# Designing a minibinder against a DUF4279 domain-containing protein

Target, a DUF4279 domain-containing protein from Bacillota: MHTTSVMTEFSIIGELFTAEDITSQLEIAPSEFYTKGDKIKNRDIVRKESAWSISTGYEESLDINMQLNKLISVLKNKKNELLELKRSHDLFYKFFIVIKIEQNQTPAIYLDIDTISFVNDIGAELDFDLYVF

Starting design: RPYNPNEPRHARFTLTPTDDGIDVEFSNGDTGSLAAKAVIIQVPDIPPDVIIKTIDPDTGDAVVQRFRADDDR

Predicted structure:
């Protein structure tokens, strides 16, 4: 039996940066990182960009705003650092929200003013990926 | 493309906040702009349509937009 699950991730994406620089500047340990040129396991291709990410992993949830704010709460006090890194390294910031909707259990997807404002303040995008089973 | 119940229906879209609102782009190339600072997203019973609801900041009226997120287009 499968229940609706949600994964949220914040990613710092670019060509030439080190995970150590991001980690030390933000004082946040990443959940995952890879470097441009790293070989993708089980495939004959390499990463086209570097990424530094924090993630909730998949959790059973019907409240997307709550899941996303787990990440935003970690990032809120780092706005100046995020803006400086973006400027100095030509980085892209993305939030990924992956939703696996099971048994017609559709989550509430409400993004409030504070959430939208923070995403705009750091120049990020919200990328939604919805799967309906 | 015929519906296959063993394959999940899929919708992918990006919201990009701006100073004036929120830009929306779907994987099939459909786009929209919302004069809004907050958003409600609904997945209707018949995928892959996505309904985006906002409140117009000038009038207070509800604004409802429907997007097709089907990758077949």
């Amino acid at each position: 039996m499968h229940t609706t699950s949600v994964m949220t991730e914040f990613s710092i994406i670019g060509e030439l940066f080190t995970a150590e620089d991001i980690t030390s500047q933000l004082e946040i340990a990443p959940s995952e990182f890879y470097t441009k040129g790293d070989k993708i396991k089980n495939r004959d291709i390499v990463r086209k960009e570097s990424a530094w990410s924090i993630s909730t992993g998949y959790e059973e949830s019907l409240d997307i705003n709550m899941q996303l704010n787990k990440l935003i709460s970690v990032l809120k006090n780092k706005k100046n650092e995020l803006l400086e890194l973006k400027r100095s390294h030509d980085l892209f910031y993305k939030f990924f929200i992956v939703i696996k909707i099971e048994q017609n259990q559709t989550p509430a997807i409400y993004l409030d003013i504070d959430t939208i404002s923070f995403v705009n303040d750091i120049g990020a995008e919200l990328d939604f990926d919805l799967y309906v089973f | 493309r015929p519906y296959n119940p063993n394959e999940p229906r899929h919708a992918r879209f990006t919201l990009t906040p701006t100073d004036d609102g929120i830009d929306v782009e779907f994987s099939n190339g459909d786009t929209g702009s919302l004069a809004a600072k907050a958003v409600i997203i609904q997945v209707p019973d018949i995928p892959p349509d996505v309904i985006i609801k906002t409140i117009d900041p000038d009038t207070g009226d509800a604004v409802v937009q429907r997007f097709r997120a089907d990758d077949d287009r």

Every structure and binding effect described here was computed, and none was measured.

## The binder's first strand and the loop before it

Step 1 gave the binder methionine in place of both Ala11 and Phe13, and alanine in place of Pro17. Following these mutations, predicted binding was far worse than for the reference, the best design so far. Ala11 and Phe13, in the first strand, had made backbone hydrogen bonds to target Leu130 and Phe128, while Pro17 had rested against Ile116, Val119 and Asn120 of a target helix. The variant could not be placed reliably, and no single mutation could be blamed.

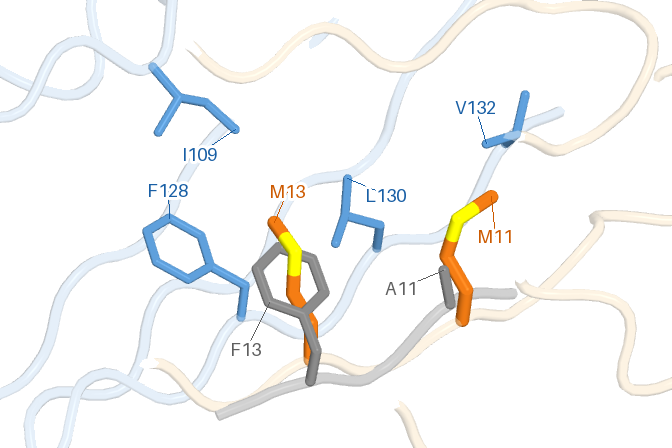
Methionine in place of Ala11 and Phe13 near target Phe128 and Leu130, with old side chains gray, new ones orange and target residues blue. These views use one predicted model apiece and draw its polar contacts as dashes; the text goes by what most predictions agree on, which may be fewer bonds.

Step 2 put valine in place of Pro8, and computed affinity was far lower. This loop proline had lain against target Tyr131 and Phe133, and without it no dependable complex emerged. Its rigid ring may have steadied the entry to the strand in this design.

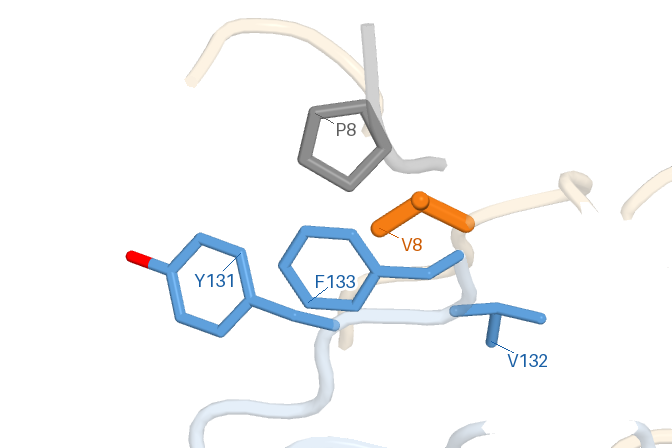
Valine in place of Pro8, laid onto the earlier pose, near target Tyr131 and Phe133.

With valine in place of Thr14 in step 3, the modelled interaction was essentially unaffected. Valine kept the contact with target Glu125 and also reached Asp127. Both side chains branch near the backbone, which suits a strand, and the hydroxyl appeared dispensable.

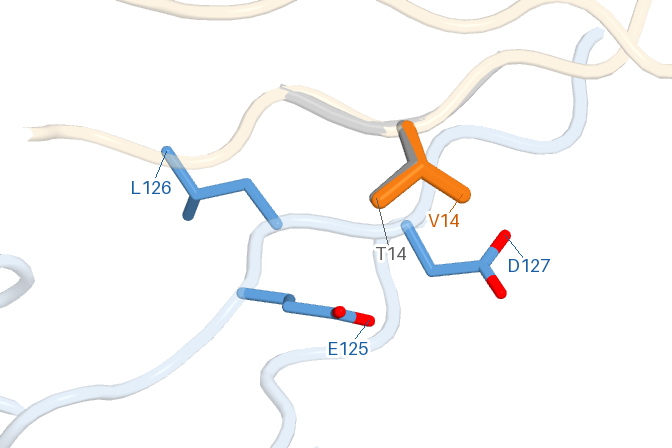
Valine in place of Thr14 near target Glu125 and Asp127.

Step 4, glutamine in place of Ala11 and histidine in place of Pro17, looked like a large setback for predicted binding. The binding mode became uncertain. Polar groups may have suited neither target Leu130 nor the largely nonpolar helix patch, but the effects were not separated.

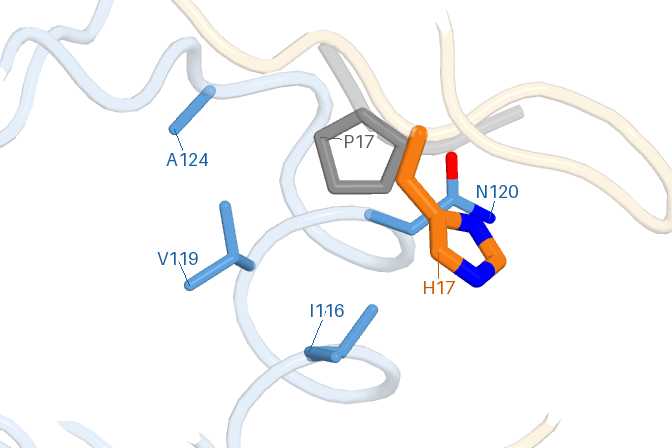
Histidine in place of Pro17 near target Ile116, Val119 and Asn120.

Step 5 combined asparagine in place of Arg9, arginine in place of Phe13 and tyrosine in place of Ile22. The target was expected to be bound far less well, and no trustworthy arrangement was found. Arg9 had paired with the backbone of target Val132, and Ile22, in the second strand, had touched target Ile116. One plausible cost was putting a charge where Phe13 had met target Phe128 and Leu130.

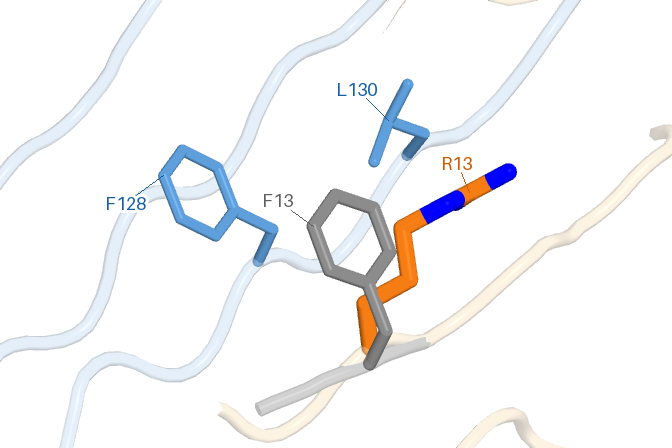
Arginine in place of Phe13 near target Phe128 and Leu130.

For glutamine in place of Arg12, step 6, predicted affinity was similar to the reference. The salt bridge to target Asp127 disappeared, and glutamine only grazed target Phe128 and Asp129. Binder Thr14 gained a hydrogen bond to Asp127, perhaps compensating.

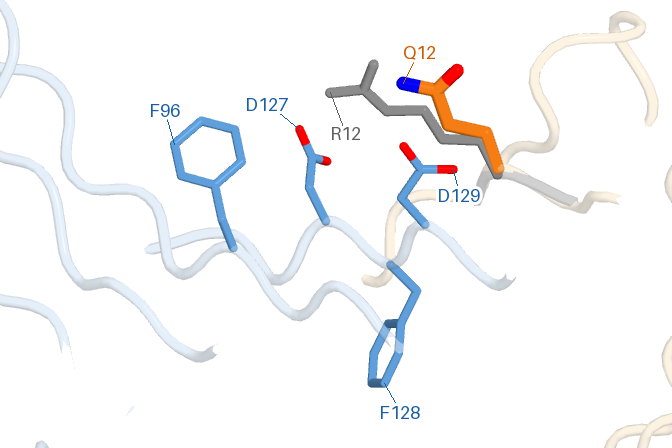
Glutamine in place of Arg12 near target Asp127 and Asp129.

Step 7 introduced glutamate in place of Arg12, valine in place of Ile40 and methionine in place of Val50. The computed interaction suffered badly, leaving no convincing complex. Ile40, in the fourth strand, had leaned on target Tyr110, and Val50, in the fifth, had brushed target Leu130. Since glutamine was tolerated at position 12, repulsion between glutamate and target Asp127 and Asp129 was a likelier culprit than the missing arginine, though the other mutations may have contributed.

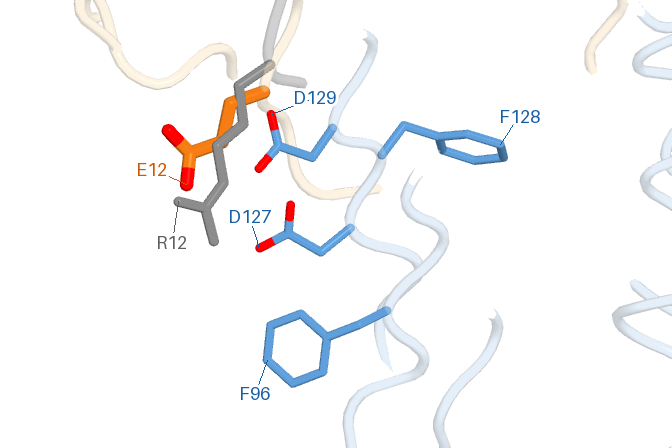
Glutamate in place of Arg12, laid onto the earlier pose, near target Asp127 and Asp129.

## The contacts along target Phe128 to Phe133

Step 8, tyrosine in place of Ala11 and serine in place of Ala38, looked like an improvement in predicted binding and became the reference. Tyrosine retained the backbone bond and packing with target Leu130 and extended to Val132. Serine, in a loop, touched target Asp112 as alanine had. The ring's wider nonpolar coverage offered an explanation, but neither mutation was tested alone.

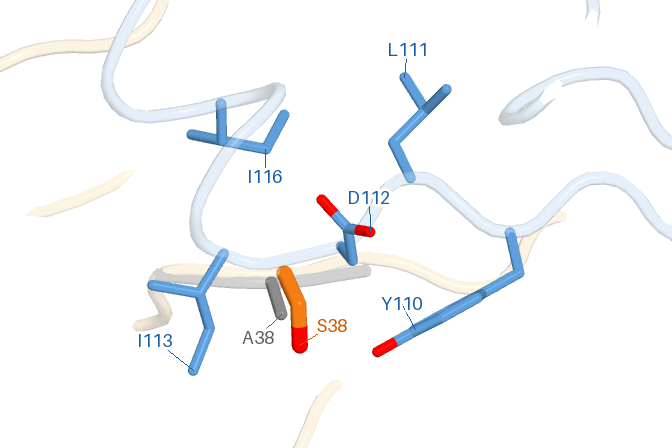
Serine in place of Ala38 near target Asp112.

Following leucine in place of Phe13 in step 9, predicted binding was better again, and the mutation was carried forward. Leucine kept the backbone bond and packing with target Phe128 but lost Leu130. Target Asp127 exchanged its salt bridge with binder Arg12 for a hydrogen bond with Thr14. These contacts did not clearly explain the gain; a smaller hydrophobe may have fitted better beside Tyr11.

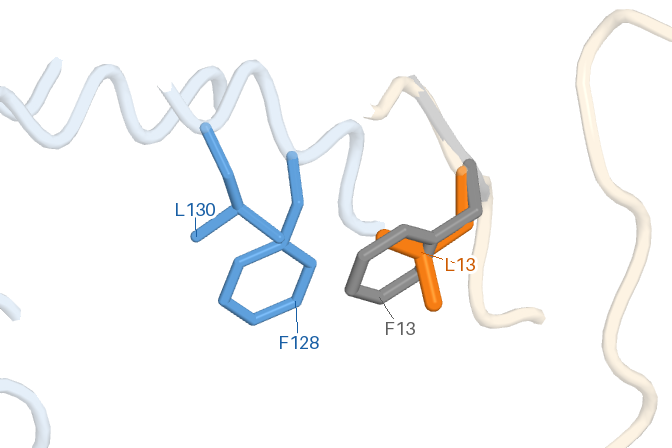
Leucine in place of Phe13 near target Phe128 and Leu130.

Step 10 paired valine in place of Pro8 with arginine in place of Glu25, and computed affinity was about the same, so the reference stood. Valine held target Phe133 but lost Tyr131, while binder Ser38 picked up target Ile113. Position 25, in the second strand, had no stable contact either way. The contrast with step 2 suggested that the strengthened design, or Arg25, made proline less necessary.

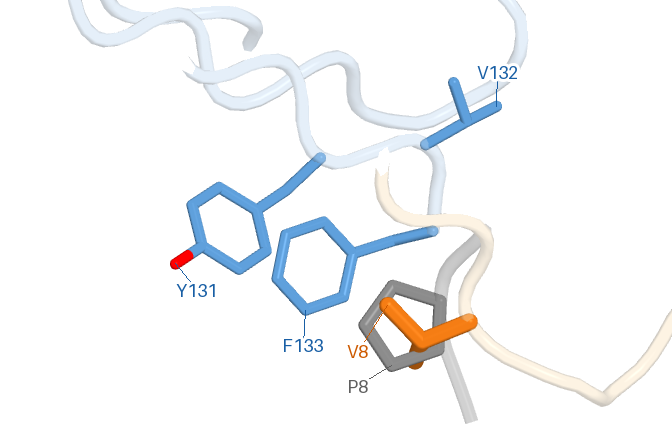
Valine in place of Pro8 near target Tyr131 and Phe133.

Step 11 brought alanine in place of Arg9, isoleucine in place of Pro17 and glutamine in place of Lys37. The modelled interaction suffered greatly. Alanine kept the backbone bond to target Val132 but lost the packing, and binder Thr16 left target Glu125. Isoleucine touched the same helix residues as proline, and loop residue 37 went from skimming the target to packing against Ile113. Such modest changes hardly explained the drop, although proline's backbone constraint may have mattered.

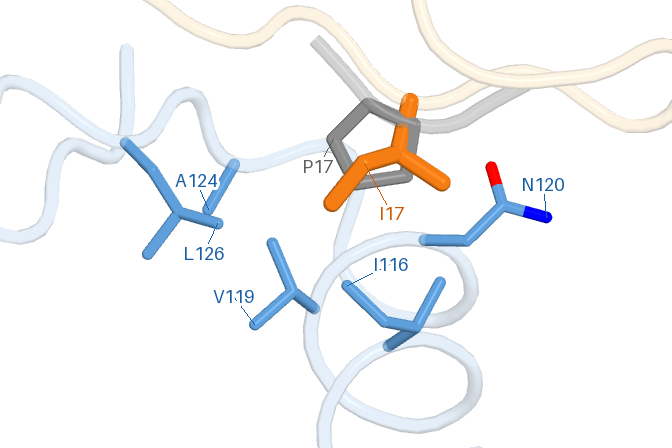
Isoleucine in place of Pro17 near target Ile116, Val119 and Asn120.

Step 12, with methionine in place of Arg9 and phenylalanine in place of both Tyr11 and Ile40, looked like a setback for predicted binding. Phe40 still met target Tyr110, but the first strand slid by two residues: position 9 paired with target Leu130 instead of Val132, and position 11 with Phe128 instead of Leu130. Binder Pro8 lost target Phe133, and binder Arg12 ended up near the like charge of target Lys94. The slip probably caused the loss, though its trigger was unclear.

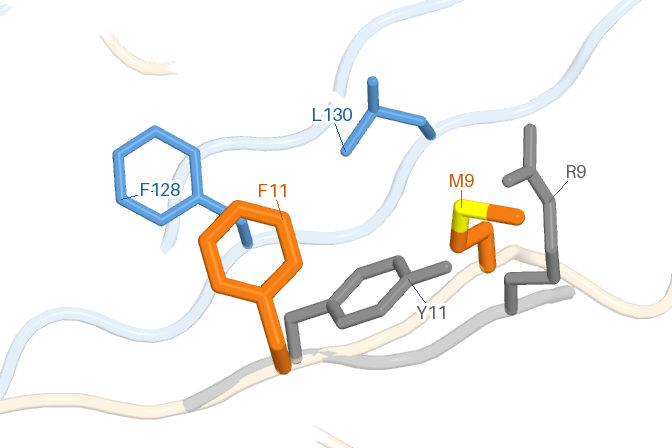
Methionine in place of Arg9 and phenylalanine in place of Tyr11 near target Phe128 and Leu130, with the old binder laid onto the new pose.

## The two ends of the first strand

Following aspartate in place of Leu15 and lysine in place of Pro17 in step 13, the target was predicted to be bound far worse. Leu15 had paired with the backbone of target Leu126 and nestled against Leu126 and Phe128. No reliable complex remained, plausibly because charges are costly to bury against nonpolar surfaces.

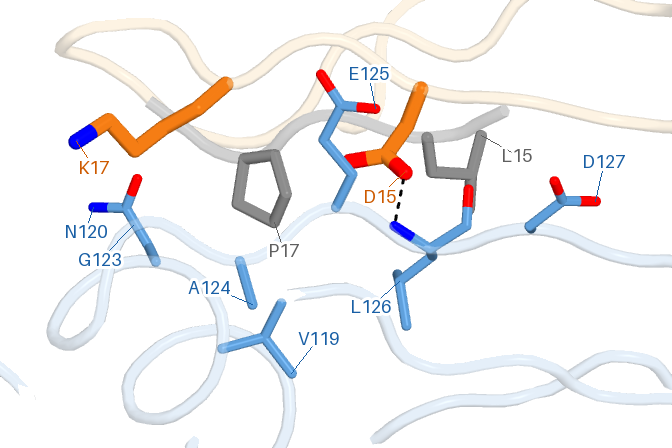
Aspartate in place of Leu15 and lysine in place of Pro17 near target Val119, Asn120 and Leu126.

In step 14, glutamate in place of Asp20 with arginine in place of Glu25 gave similar computed affinity and was not kept. Loop position 20 stayed clear of the target, and Arg25 merely brushed target Glu125, apparently too little to matter.

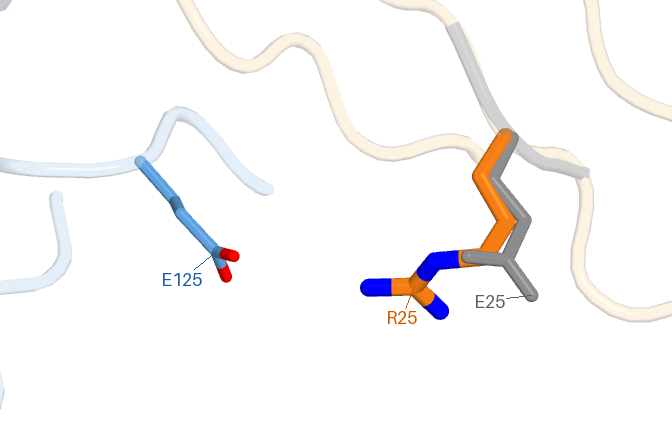
Arginine in place of Glu25 near target Glu125.

With aspartate in place of Tyr3 and isoleucine in place of Pro8 in step 15, the predicted interaction suffered. Loop position 3 still only grazed target Phe133, while isoleucine kept target Tyr131 and lost Phe133. The binder shifted, bringing its Pro2 against the target but breaking the hydrogen bonds from its Arg9 to Val132 and its His10 to Tyr131. Fraying at this end of the strand probably outweighed the new packing.

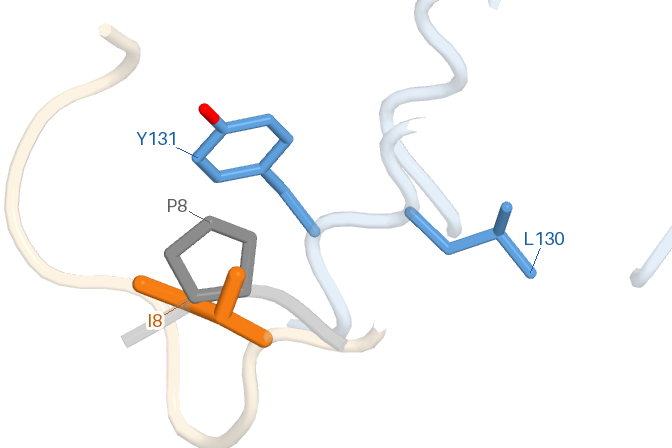
Isoleucine in place of Pro8 near target Leu130 and Tyr131, with the old binder laid onto the new pose.

Step 16, tyrosine in place of both Asp19 and Ile22 with valine in place of Lys37, looked like a loss in modelled binding. Loop position 19 gave up its hydrogen bond to target Asn120, and position 37 remained marginal. Tyr22 hydrogen-bonded to the target helix at Ile116 and Asn120, but binder Pro17 moved off Ile116 toward target Gly123 and Ala124. Binder Thr14 also lost its contacts, though Thr16 gained a hydrogen bond to target Glu125. The bulkier ring may have crowded its neighbors.

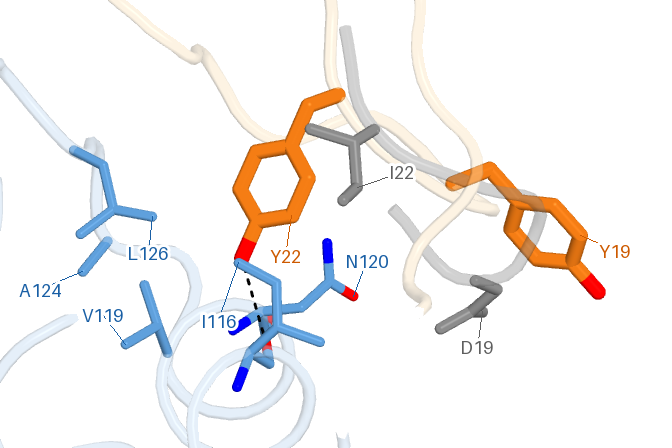
Tyrosine in place of Asp19 and Ile22 near target Ile116 and Asn120.

## The fourth strand and its neighbors

Following leucine in place of both Ser38 and Ile40 in step 17, predicted binding was worse. Leu40 still met target Tyr110, but Leu38 made only glancing contact with target Asp112. Binder Val39 lost its packing with target Leu111, and binder Ile22 with Ile116. Extra bulk at position 38 may have pried this edge away.

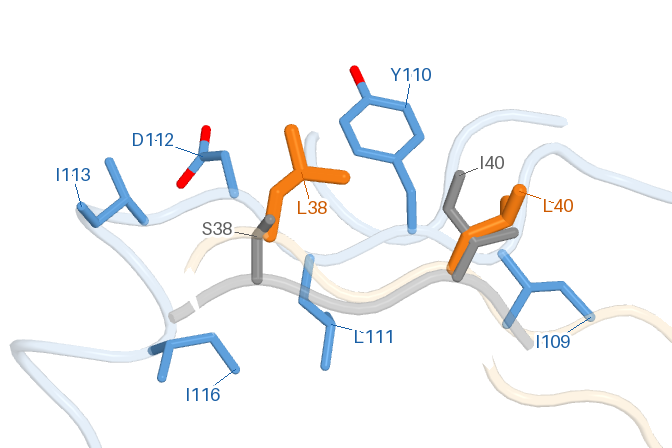
Leucine in place of Ser38 and Ile40 near target Tyr110 and Asp112.

Step 18 combined aspartate in place of Pro8, glutamate in place of Leu15 and glutamine in place of Lys37. Computed affinity was far lower, and the binder's position became uncertain. As in step 13, an acid had replaced the leucine facing target Leu126 and Phe128, a likely liability that was never isolated.

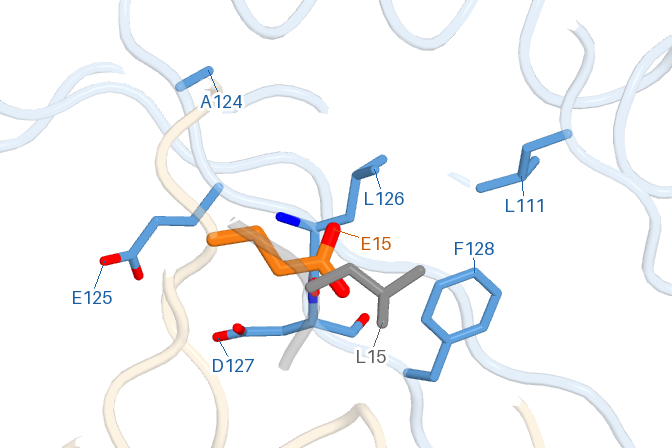
Glutamate in place of Leu15, laid onto the earlier pose, near target Leu126 and Phe128.

Step 19 introduced isoleucine in place of Thr14, aspartate in place of Gln42 and leucine in place of Pro44. The predicted interaction benefited, and all were kept. Isoleucine stayed against target Glu125 but could not hydrogen-bond to Asp127, which regained its salt bridge with binder Arg12. Fourth-strand positions 42 and 44 made no lasting target contact, yet binder Val43 gained packing with target Ile101 and Ser38 with Ile113, while Tyr11 lost its packing with Leu130. Removing proline may have regularized the strand, but credit could not be assigned.

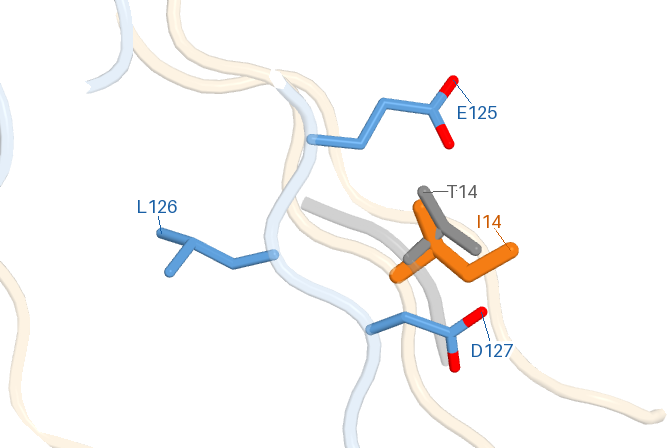
Isoleucine in place of Thr14 near target Glu125 and Asp127.

## The interface as a whole

The best design carried the mutations of steps 8, 9 and 19. It was predicted to bind far better than the start, with a confidently modelled interface.

Final design: RPYNPNEPRHYRLILTPTDDGIDVEFSNGDTGSLAAKSVIIDVLDIPPDVIIKTIDPDTGDAVVQRFRADDDR

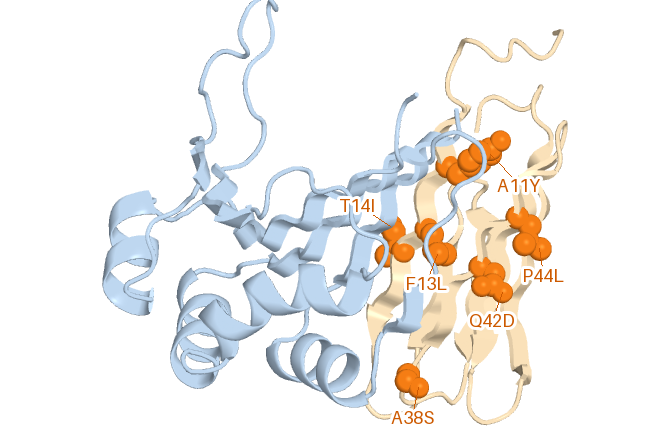
The final complex, with the target pale blue, the binder pale orange and side chains differing from the start as orange spheres.

The predictions favored backbone pairing along two target edges: binder positions 9, 11, 13 and 15 with Val132, Leu130, Phe128 and Leu126, and positions 39 and 41 with Leu111 and Ile109. They favored tyrosine at 11 over target Val132, and leucines at 13 and 15 with isoleucine at 41 around target Phe128. Arginine or a neutral polar residue suited position 12, opposite the target's aspartates, and a branched side chain suited 14.

Against the target helix, the favored arrangement was Pro17, Asp19 and Ile22, with a small residue at 38 nearby. Every variant lacking Pro17 fared far worse, though always with other mutations present, and proline remained the safest choice at 8. With the same caution about combined mutations, the predictions argued against charges at 13 and 15, an acid at 12, bulk at 22 or 38, and changes that shifted the strand pairing.